# Fitting a minibinder to a ParB/Sulfiredoxin domain

A surface crowded with charges is awkward to bind, because each buried polar group gives up water and needs a partner in return. This site, on a ParB/Sulfiredoxin domain-containing protein from Planctomycetota, mixed arginines and carboxylates with small hydrophobic patches. All structures and outcomes here were computed, not measured.

Target sequence: MAGPIVVRVDPRALHLPTTRPEGADPAKLQRQIARFGRSSDGMPEIQETRGSDGHFMINDGVTRATRIAKLAPGDDVPAIIIAQSRHPVGMLRTIQEKLP

Starting 93-residue binder: DDLLEEILKKINREFQELASEIIEFAGSPENLEKIIKEYNDFVKKVGYDSDDFEDADSDEYRRYRERNIVIGRFITILADLIQDAKEKIKKSQ

Structure prediction before any mutation:
């Protein structure tokens, strides 16, 4: 079974899931910052859903997307599209809007 | 190995039950509110969060990723069904 296609995305533009509307957990974010800084080397792919409006929502990876968006704005991160929603996601807040 | 398969089987059953409940019963605001709580509890229970993994090449992460892809698809399907129900209720008011 072939693995999913990995793409590179700007984490600032990704939309937060309805289950994490406030964005990254501060304690987890600080742990990741201390360990990895602004590096995405070896970073697990962000898992995302494509909305009907062509925007993307994060299923998994809010913290690591936030870390890169905060410390290395303009850098992309690896992502895979795991699902497609029948509904738009562009009304949800973005990582950029909820940066600590 | 077989533990992962058993976990996904159980989660699949819970997903199927919740999906059926949404399809059949989410037509009233009271039922929908209960269903949204059950959905949130399901998401929390399945532990859909990989923030502790920072090495995409590890065997541990690869196994977790397989699990997470399946669960993420379940969560997306449930979220779509819930949104459908919200729109039906809005139209009927």
């Amino acid at each position: 079974m072939a693995g999913p296609i990995v793409v590179r995305v700007d984490p600032r533009a990704l939309h937060l899931p309805t289950t994490r509307p406030e964005g990254a957990d501060p304690a987890k974010l600080q742990r990741q910052i201390a360990r990895f800084g602004r590096s995405s080397d070896g970073m697990p792919e962000i898992q995302e859903t494509r909305g009907s409006d062509g925007h993307f929502m994060i299923n998994d990876g809010v913290t690591r997307a936030t870390r890169i968006a905060k410390l290395a704005p303009g850098d992309d991160v690896p992502a895979i599209i795991i699902a497609q929603s029948r509904h738009p996601v562009g009304m949800l807040r973005t990582i950029q809007e909820k940066l600590p | 190995d077989d533990l992962l398969e058993e976990i996904l089987k159980k989660i699949n059953r819970e997903f199927q039950e919740l999906a059926s409940e949404i399809i059949e019963f989410a037509g009233s605001p009271e039922n929908l509110e209960k269903i949204i709580k059950e959905y949130n509890d399901f998401v929390k229970k399945v532990g859909y969060d990989s923030d502790d993994f920072e090495d995409a090449d590890s065997d541990e992460y690869r196994r977790y990723r397989e699990r997470n892809i399946v669960i993420g698809r379940f969560i997306t399907i449930l979220a779509d069904l819930i949104q459908d129900a919200k729109e039906k209720i809005k139209k009927s008011q």

An acidic binder loop faced the target's Lys28, Arg31 and Arg64, helix 2 rested on target Thr19, and helix 3 crossed the target's strands to reach its Arg86 and His87. Each candidate was made from the template, the best design so far. Below, edited residues always belong to the binder and their contact partners to the target.

## The acidic loop and its flanking helices

The first candidate combined Y39D and D52N. Tyr39 had rested on Thr19, and Asp52 had formed a salt bridge with Arg31. Predicted affinity fell sharply. Neither replacement held a steady contact, so losing both attachments probably accounted for the drop.

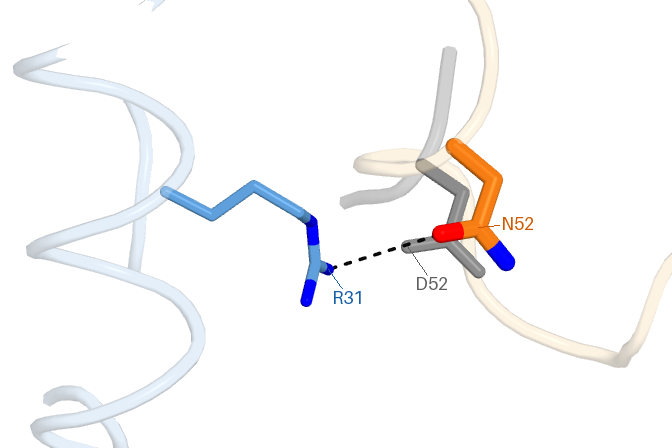
D52N near target Arg31, with the old side chain gray, the new one orange and the target blue. Throughout, dashed lines are the polar contacts of just the one model drawn; the description keeps to bonds found in a majority of the models.

I69S and D84T changed an isoleucine lying against Ile80 and Ile82 and an aspartate bonded to Arg86 and His87. The modelled interface deteriorated badly. The binder could not be placed reliably, perhaps because helix 3 had surrendered hydrophobic and ionic support together.

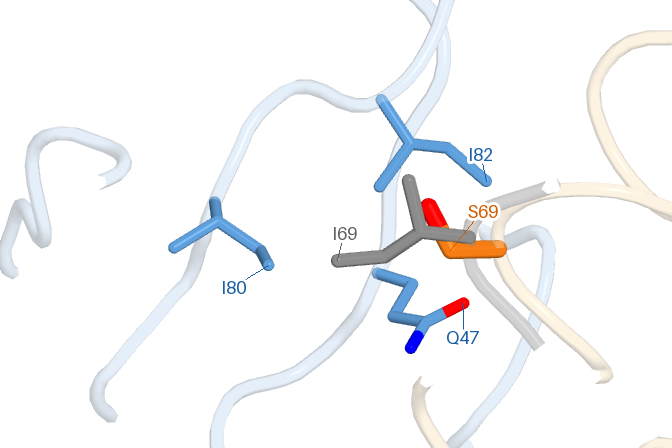
I69S beside target Gln47, Ile80 and Ile82.

Next came E54W and D80W. Glu54 had touched Gln32 and Phe36 and paired with Arg67, while Asp80 had bonded to Ser85 and Arg86. This candidate came out far behind in the prediction. Its placement was uncertain, but bulky indoles would be unlikely to reproduce the carboxylates' bonds.

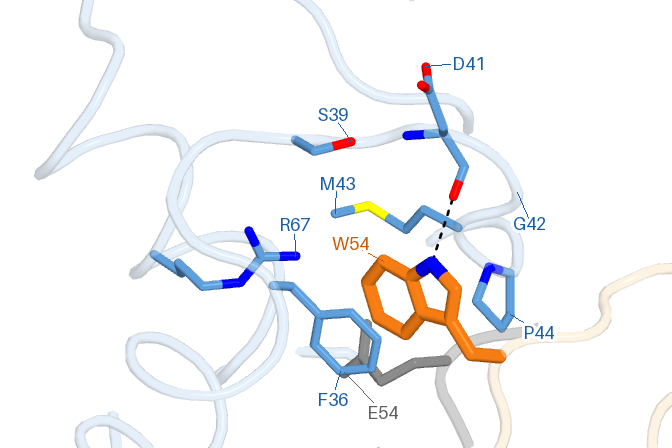
E54W near target Phe36, Pro44 and Arg67.

E54D and D80S revisited those two sites, alongside V43I at a Thr19 contact and E87K at the fringe of His87. The modelled interaction got weaker. Asp54 switched to Arg35, Ile43 only grazed Thr19, and Ser80 made just a backbone hydrogen bond to His87. Losing the Asp80 network was a plausible cost.

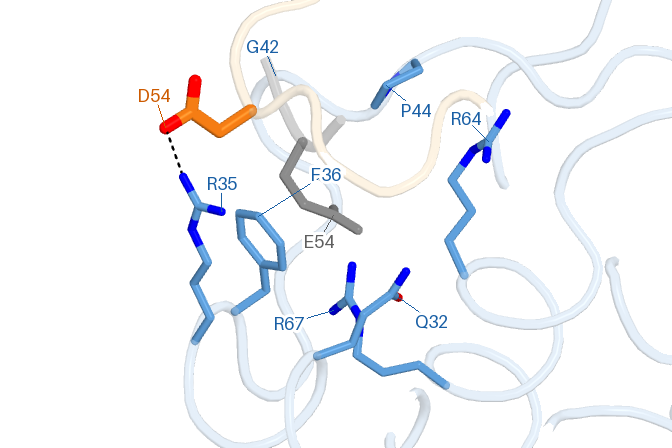
E54D among target Arg35, Phe36 and Arg67.

## Helix 3 along the strands and the Arg86 loop

N40D and N68L altered light contacts, with Thr19 and with Gln47, Asp60 and Ile82 respectively, while D80N and D84N neutralized both partners of Arg86. Predicted affinity dropped steeply. No dependable arrangement emerged, though the amides' inability to form salt bridges was a reasonable suspect.

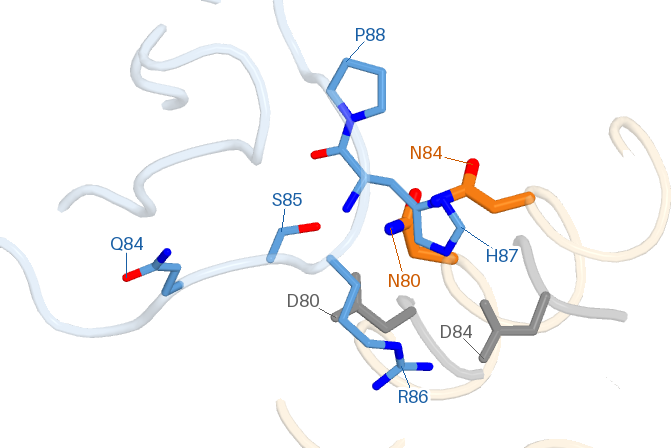
D80N and D84N, laid onto the template's pose, near target Ser85, Arg86 and His87.

G72L and R73L replaced a glycine skimming Asn59 and Ile82 and an arginine hydrogen-bonded to the Ile82 backbone. The modelled interaction became much weaker. Leu72 pressed against Gln47, Asn59 and Ile82, but Leu73 lost the backbone bond and binder Thr76 released target Thr49. Added packing apparently did not repay those hydrogen bonds.

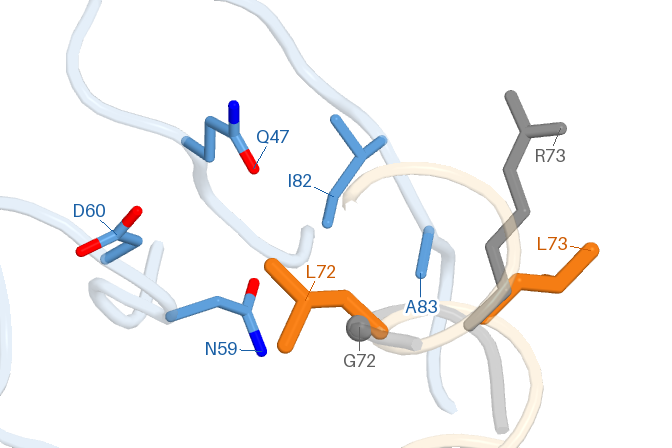
G72L and R73L facing target Gln47, Asn59 and Ile82.

I69T changed the contact with Ile80 and Ile82, and its companion T76E replaced a threonine hydrogen-bonded to Thr49 and Asn59. The pair came out behind in the prediction. Thr69 bonded to Gln47 but left Ile80, and Glu76 kept only the Asn59 hydrogen bond. Either loss could have contributed.

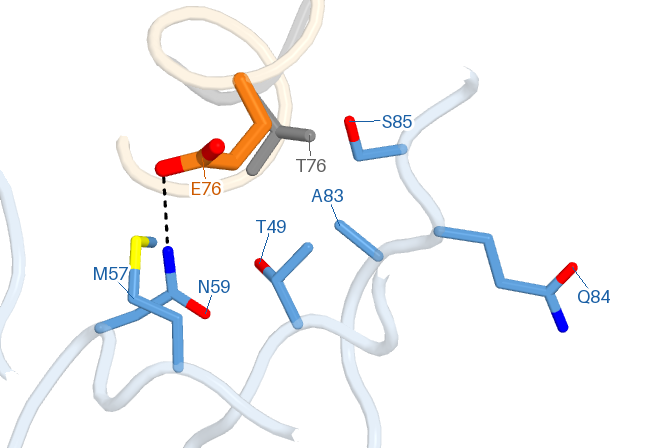
T76E near target Thr49, Asn59 and Ala83.

S50A, R65H, G72L and Q83N arrived together. Ser50 had bonded to Asp60 and Arg64, Arg65 had paired with Glu45, Gly72 had skimmed the strands, and Gln83 had leaned on His87. The modelled interface deteriorated. His65 turned to Gln47, Ala50 kept only its backbone bond, and Asn83 still met His87. Leu72 again coincided with loss of the bond to target Thr49, hinting at crowding.

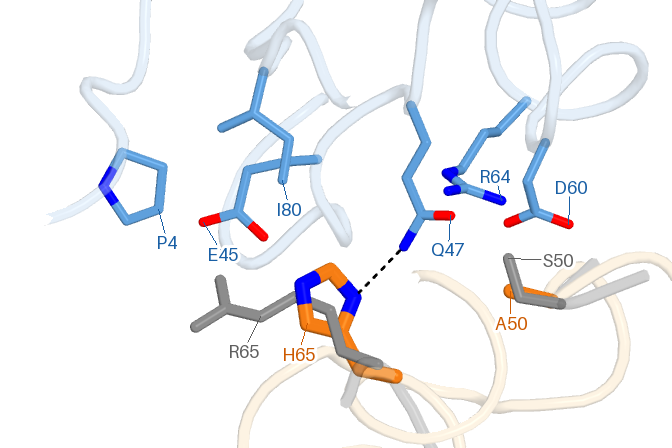
R65H and S50A with target Glu45, Gln47, Asp60 and Arg64.

Another candidate carried F53H, at a faint Pro44 contact, plus R65K, D80E and D84E, at the salt bridges to Glu45 and Arg86. Predicted affinity fell. All those bridges survived and His53 still brushed Pro44, so the contacts did not explain the decline.

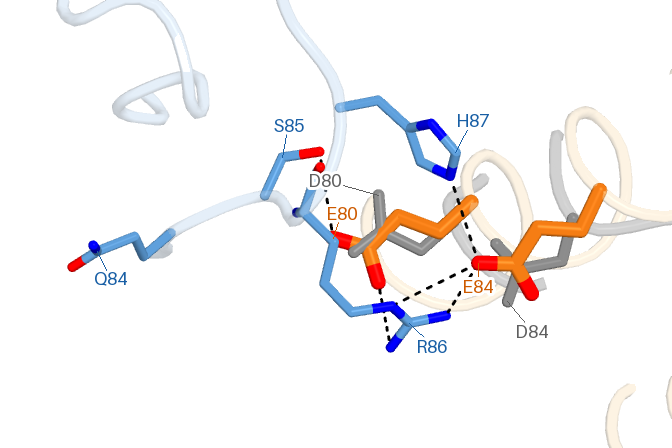
D80E and D84E beside target Ser85, Arg86 and His87.

## The Thr19 edge and the binder loop

Y39R, D49E, Y61F and D84S followed. Tyr39 had covered Thr19, Asp49 had paired with Lys28, Tyr61 had met Pro44 and Glu45, and Asp84 had held Arg86 and His87. The modelled interaction weakened greatly. Arg39 found no steady partner, Glu49 and Ser84 made no salt bridges, and Phe61 kept only Pro44. The losses probably added up.

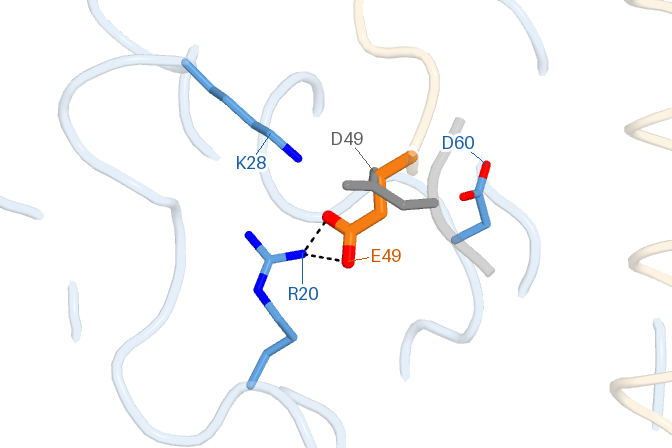
D49E near target Arg20, Lys28 and Asp60.

Y39R then removed the same Thr19-facing ring, this time with E87D at the margin of His87. The candidate finished behind the template in the prediction. Arg39 merely grazed Thr18 and Asp87 stayed peripheral, suggesting that this edge suited an aromatic ring better than a charge.

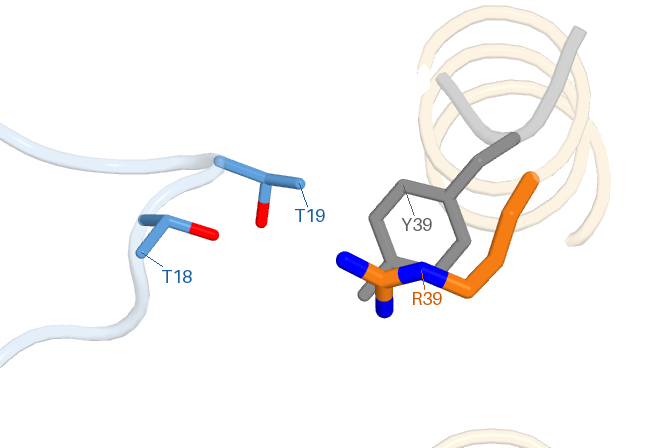
Y39R beside target Thr18 and Thr19.

G27D changed a glycine with no steady target contact, while E54P replaced the glutamate touching Gln32, Phe36 and Arg67. Predicted affinity rose, and both edits entered the template. Pro54 retained only Phe36, and Asp27 gained no partner. Proline may have stiffened the loop favorably, but its effect could not be separated from that of Asp27.

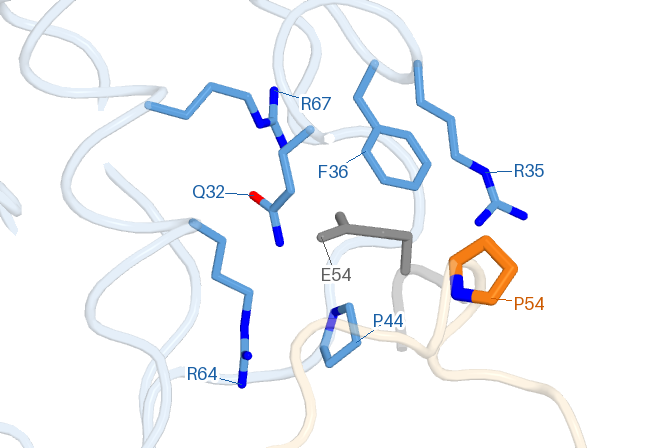
E54P near target Gln32, Phe36 and Arg67.

V43A, K44V, S50T and A56P were made on that template. Val43 had touched Thr19, Lys44 had lacked a partner, Ser50 had bonded to Asp60 and Arg64, and Ala56 had shared a backbone hydrogen bond with Gly42. The modelled interface improved, and all four were carried forward.

Pro56 now lay against Pro44 and the Thr50 backbone bonded to Lys28, while Ala43 and Val44 made little or no contact. Binder Tyr48 picked up target Thr19 and a hydrogen bond to Asn59, and binder Asp49 exchanged target Lys28 for Arg20. The gain seemed to come from a reseated loop, with no single edit isolated.

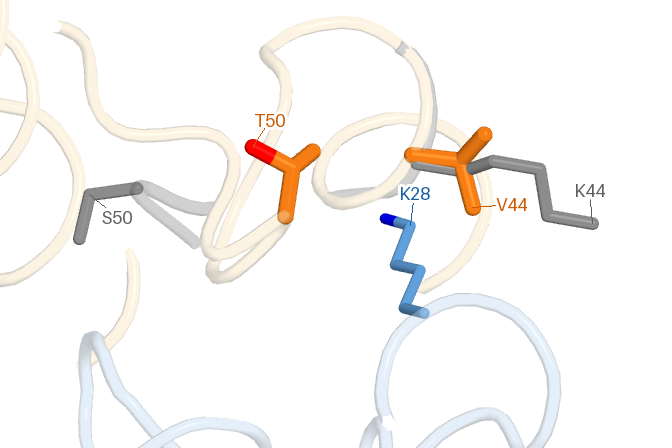
S50T and K44V with target Lys28, the old binder laid onto the new pose.

## Around Asp60 and out to the rims

The next candidate bore D51W, R65L, N68D and G72L. Asp51 had nestled against Gly61, Thr63 and Arg64, Arg65 had paired with Glu45, Asn68 had bonded to Asp60, and Gly72 had brushed Asn59 and Ile82. Predicted affinity plunged. The binder's position was unresolved, but bulk in a snug polar site and an acid facing Asp60 were both plausible liabilities.

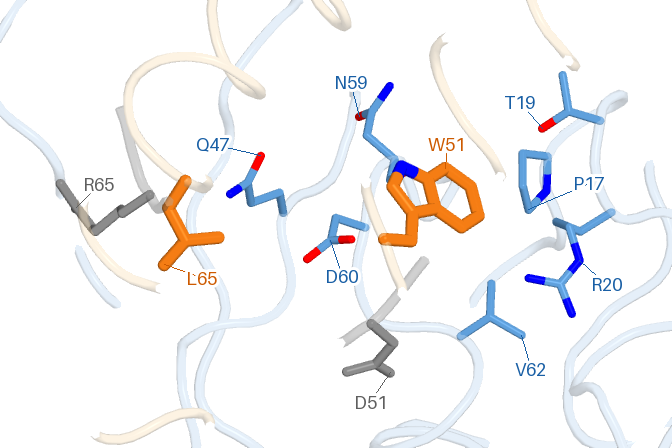
D51W and R65L with target Arg20, Gln47, Asn59 and Asp60.

L4I altered a leucine outside the interface, and Q83N shortened the glutamine resting on His87. The modelled interaction was essentially unchanged. Asn83 preserved that contact, so either amide apparently sufficed.

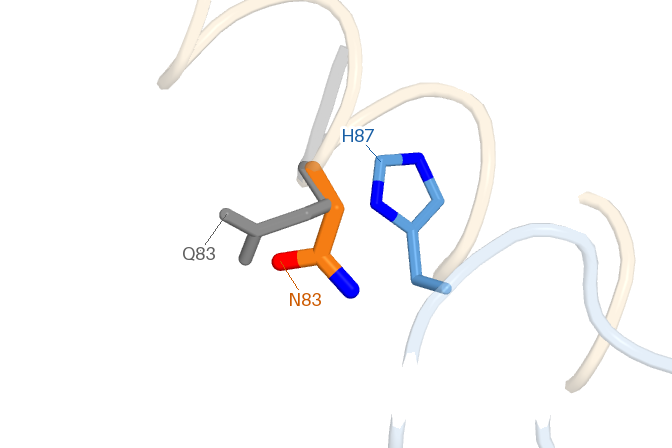
Q83N beside target His87.

D41S, at a position without a steady partner, accompanied Y61F, whose tyrosine had touched Pro44 and hydrogen-bonded to Glu45. The candidate drew about level in the prediction. Phe61 kept Pro44 without the hydrogen bond, suggesting that the hydroxyl contributed little.

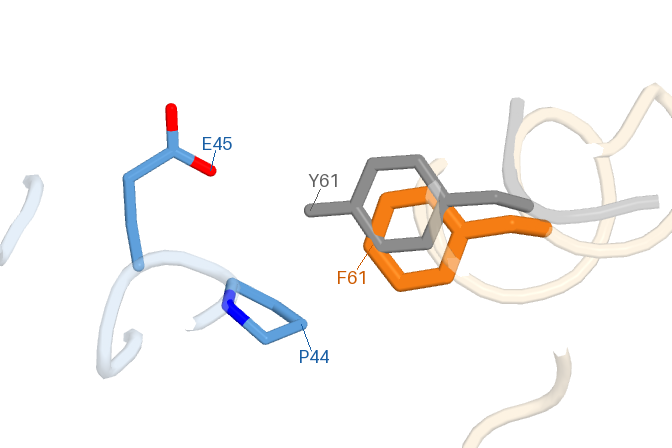
Y61F near target Pro44 and Glu45.

D52N, N68D, L81I and E87R came next. Asp52 had paired with Lys28 and Asn68 had bonded to Asp60, while Leu81 and Glu87 had grazed Arg86 and His87 respectively. The modelled interface deteriorated severely. Arg87 bonded to His87, but Asn52 lost its partner, and Asp68, despite bonding to Gln47, put negative charge beside Asp60. Repulsion and the missing salt bridge probably outweighed the gains.

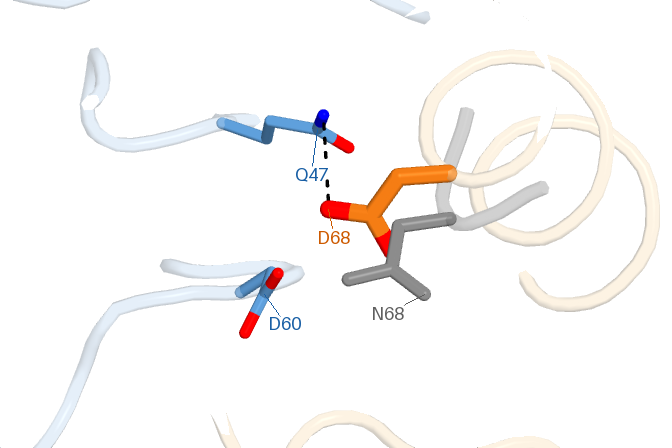
N68D facing target Gln47 and Asp60.

D52W, F53Y, I69L and T76H spanned the loop and helix 3. Asp52 had held Lys28, Phe53 had lain among Phe36, Pro44 and Arg64, Ile69 had met Gln47 and Ile82, and Thr76 had bonded to Thr49 and Asn59. The modelled interaction got far weaker. In a shifted pose, Trp52 reached Arg35 and Tyr53 bonded to Arg67, but Leu69 scarcely met the strands and His76 lost the threonine's hydrogen bonds. Helix 3 had probably lost its close fit.

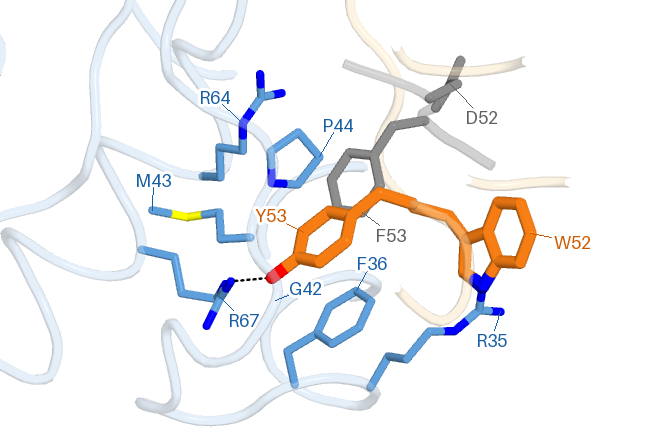
F53Y and D52W among target Arg35, Phe36, Pro44 and Arg67.

D49E lengthened the acid bound to Arg20 and the Gly61 and Val62 backbone, while Y61I replaced the tyrosine meeting Pro44 and Glu45. Predicted affinity held roughly steady. Glu49 preserved the aspartate's bonds, unlike in the earlier loop arrangement, and Ile61 still touched Pro44. Carboxylate chemistry and nonpolar contact, respectively, seemed sufficient on this template.

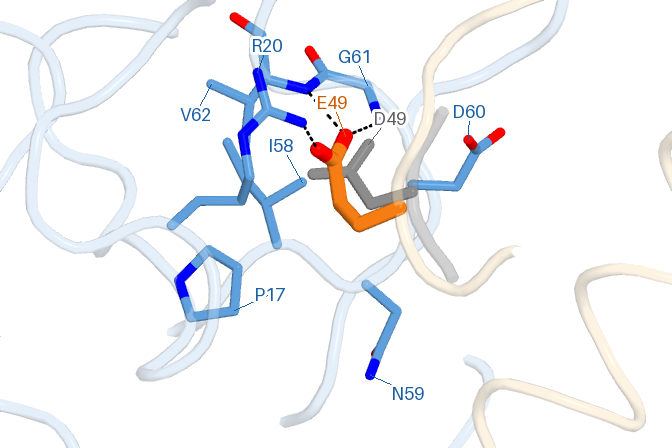
D49E near target Arg20, Asp60, Gly61 and Val62.

## The whole interface

The best design carried G27D, V43A, K44V, S50T, E54P and A56P. It came out far ahead of the start in the prediction, with a confidently modelled interface.

Final sequence: DDLLEEILKKINREFQELASEIIEFADSPENLEKIIKEYNDFAVKVGYDTDDFPDPDSDEYRRYRERNIVIGRFITILADLIQDAKEKIKKSQ

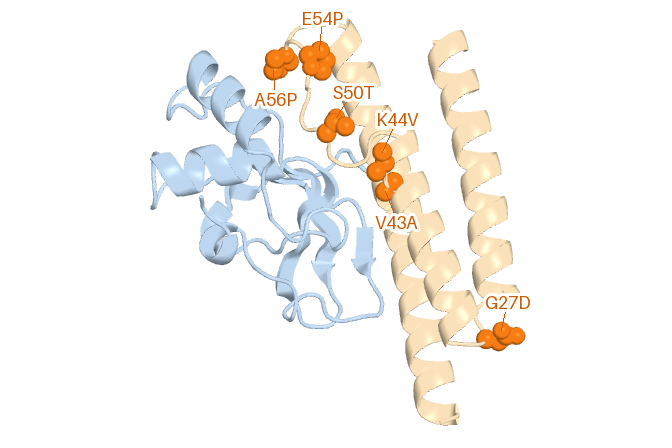
The final complex, with the target pale blue, the binder pale orange and side chains that differ from the start as orange spheres.

In the binder loop, the predictions favored acids at 49, 51 and 52, facing target Arg20, Arg64 and Lys28 respectively. Aromatic residues flanked them, with binder Tyr39 and Tyr48 on target Thr19 and binder Phe53 against target Phe36 and Pro44. Both gains included a loop proline, at 54 or 56, although neither was tested alone.

Along helix 3, they favored Arg65 opposite target Glu45, neutral Asn68 beside target Asp60, and hydrophobic Ile69 and hydrogen-bonding Arg73 at target Ile82. Small, polar Thr76 suited target Thr49 and Asn59, and the short acids Asp80 and Asp84 suited target Arg86. Binder position 61 tolerated other hydrophobic side chains, and 83 either amide. As far as combined edits could show, the changes to avoid were bulk at binder positions 51, 72, 76 and 80, charge at 39, an acid at 68, and removal of the carboxylates facing target Lys28 and Arg86.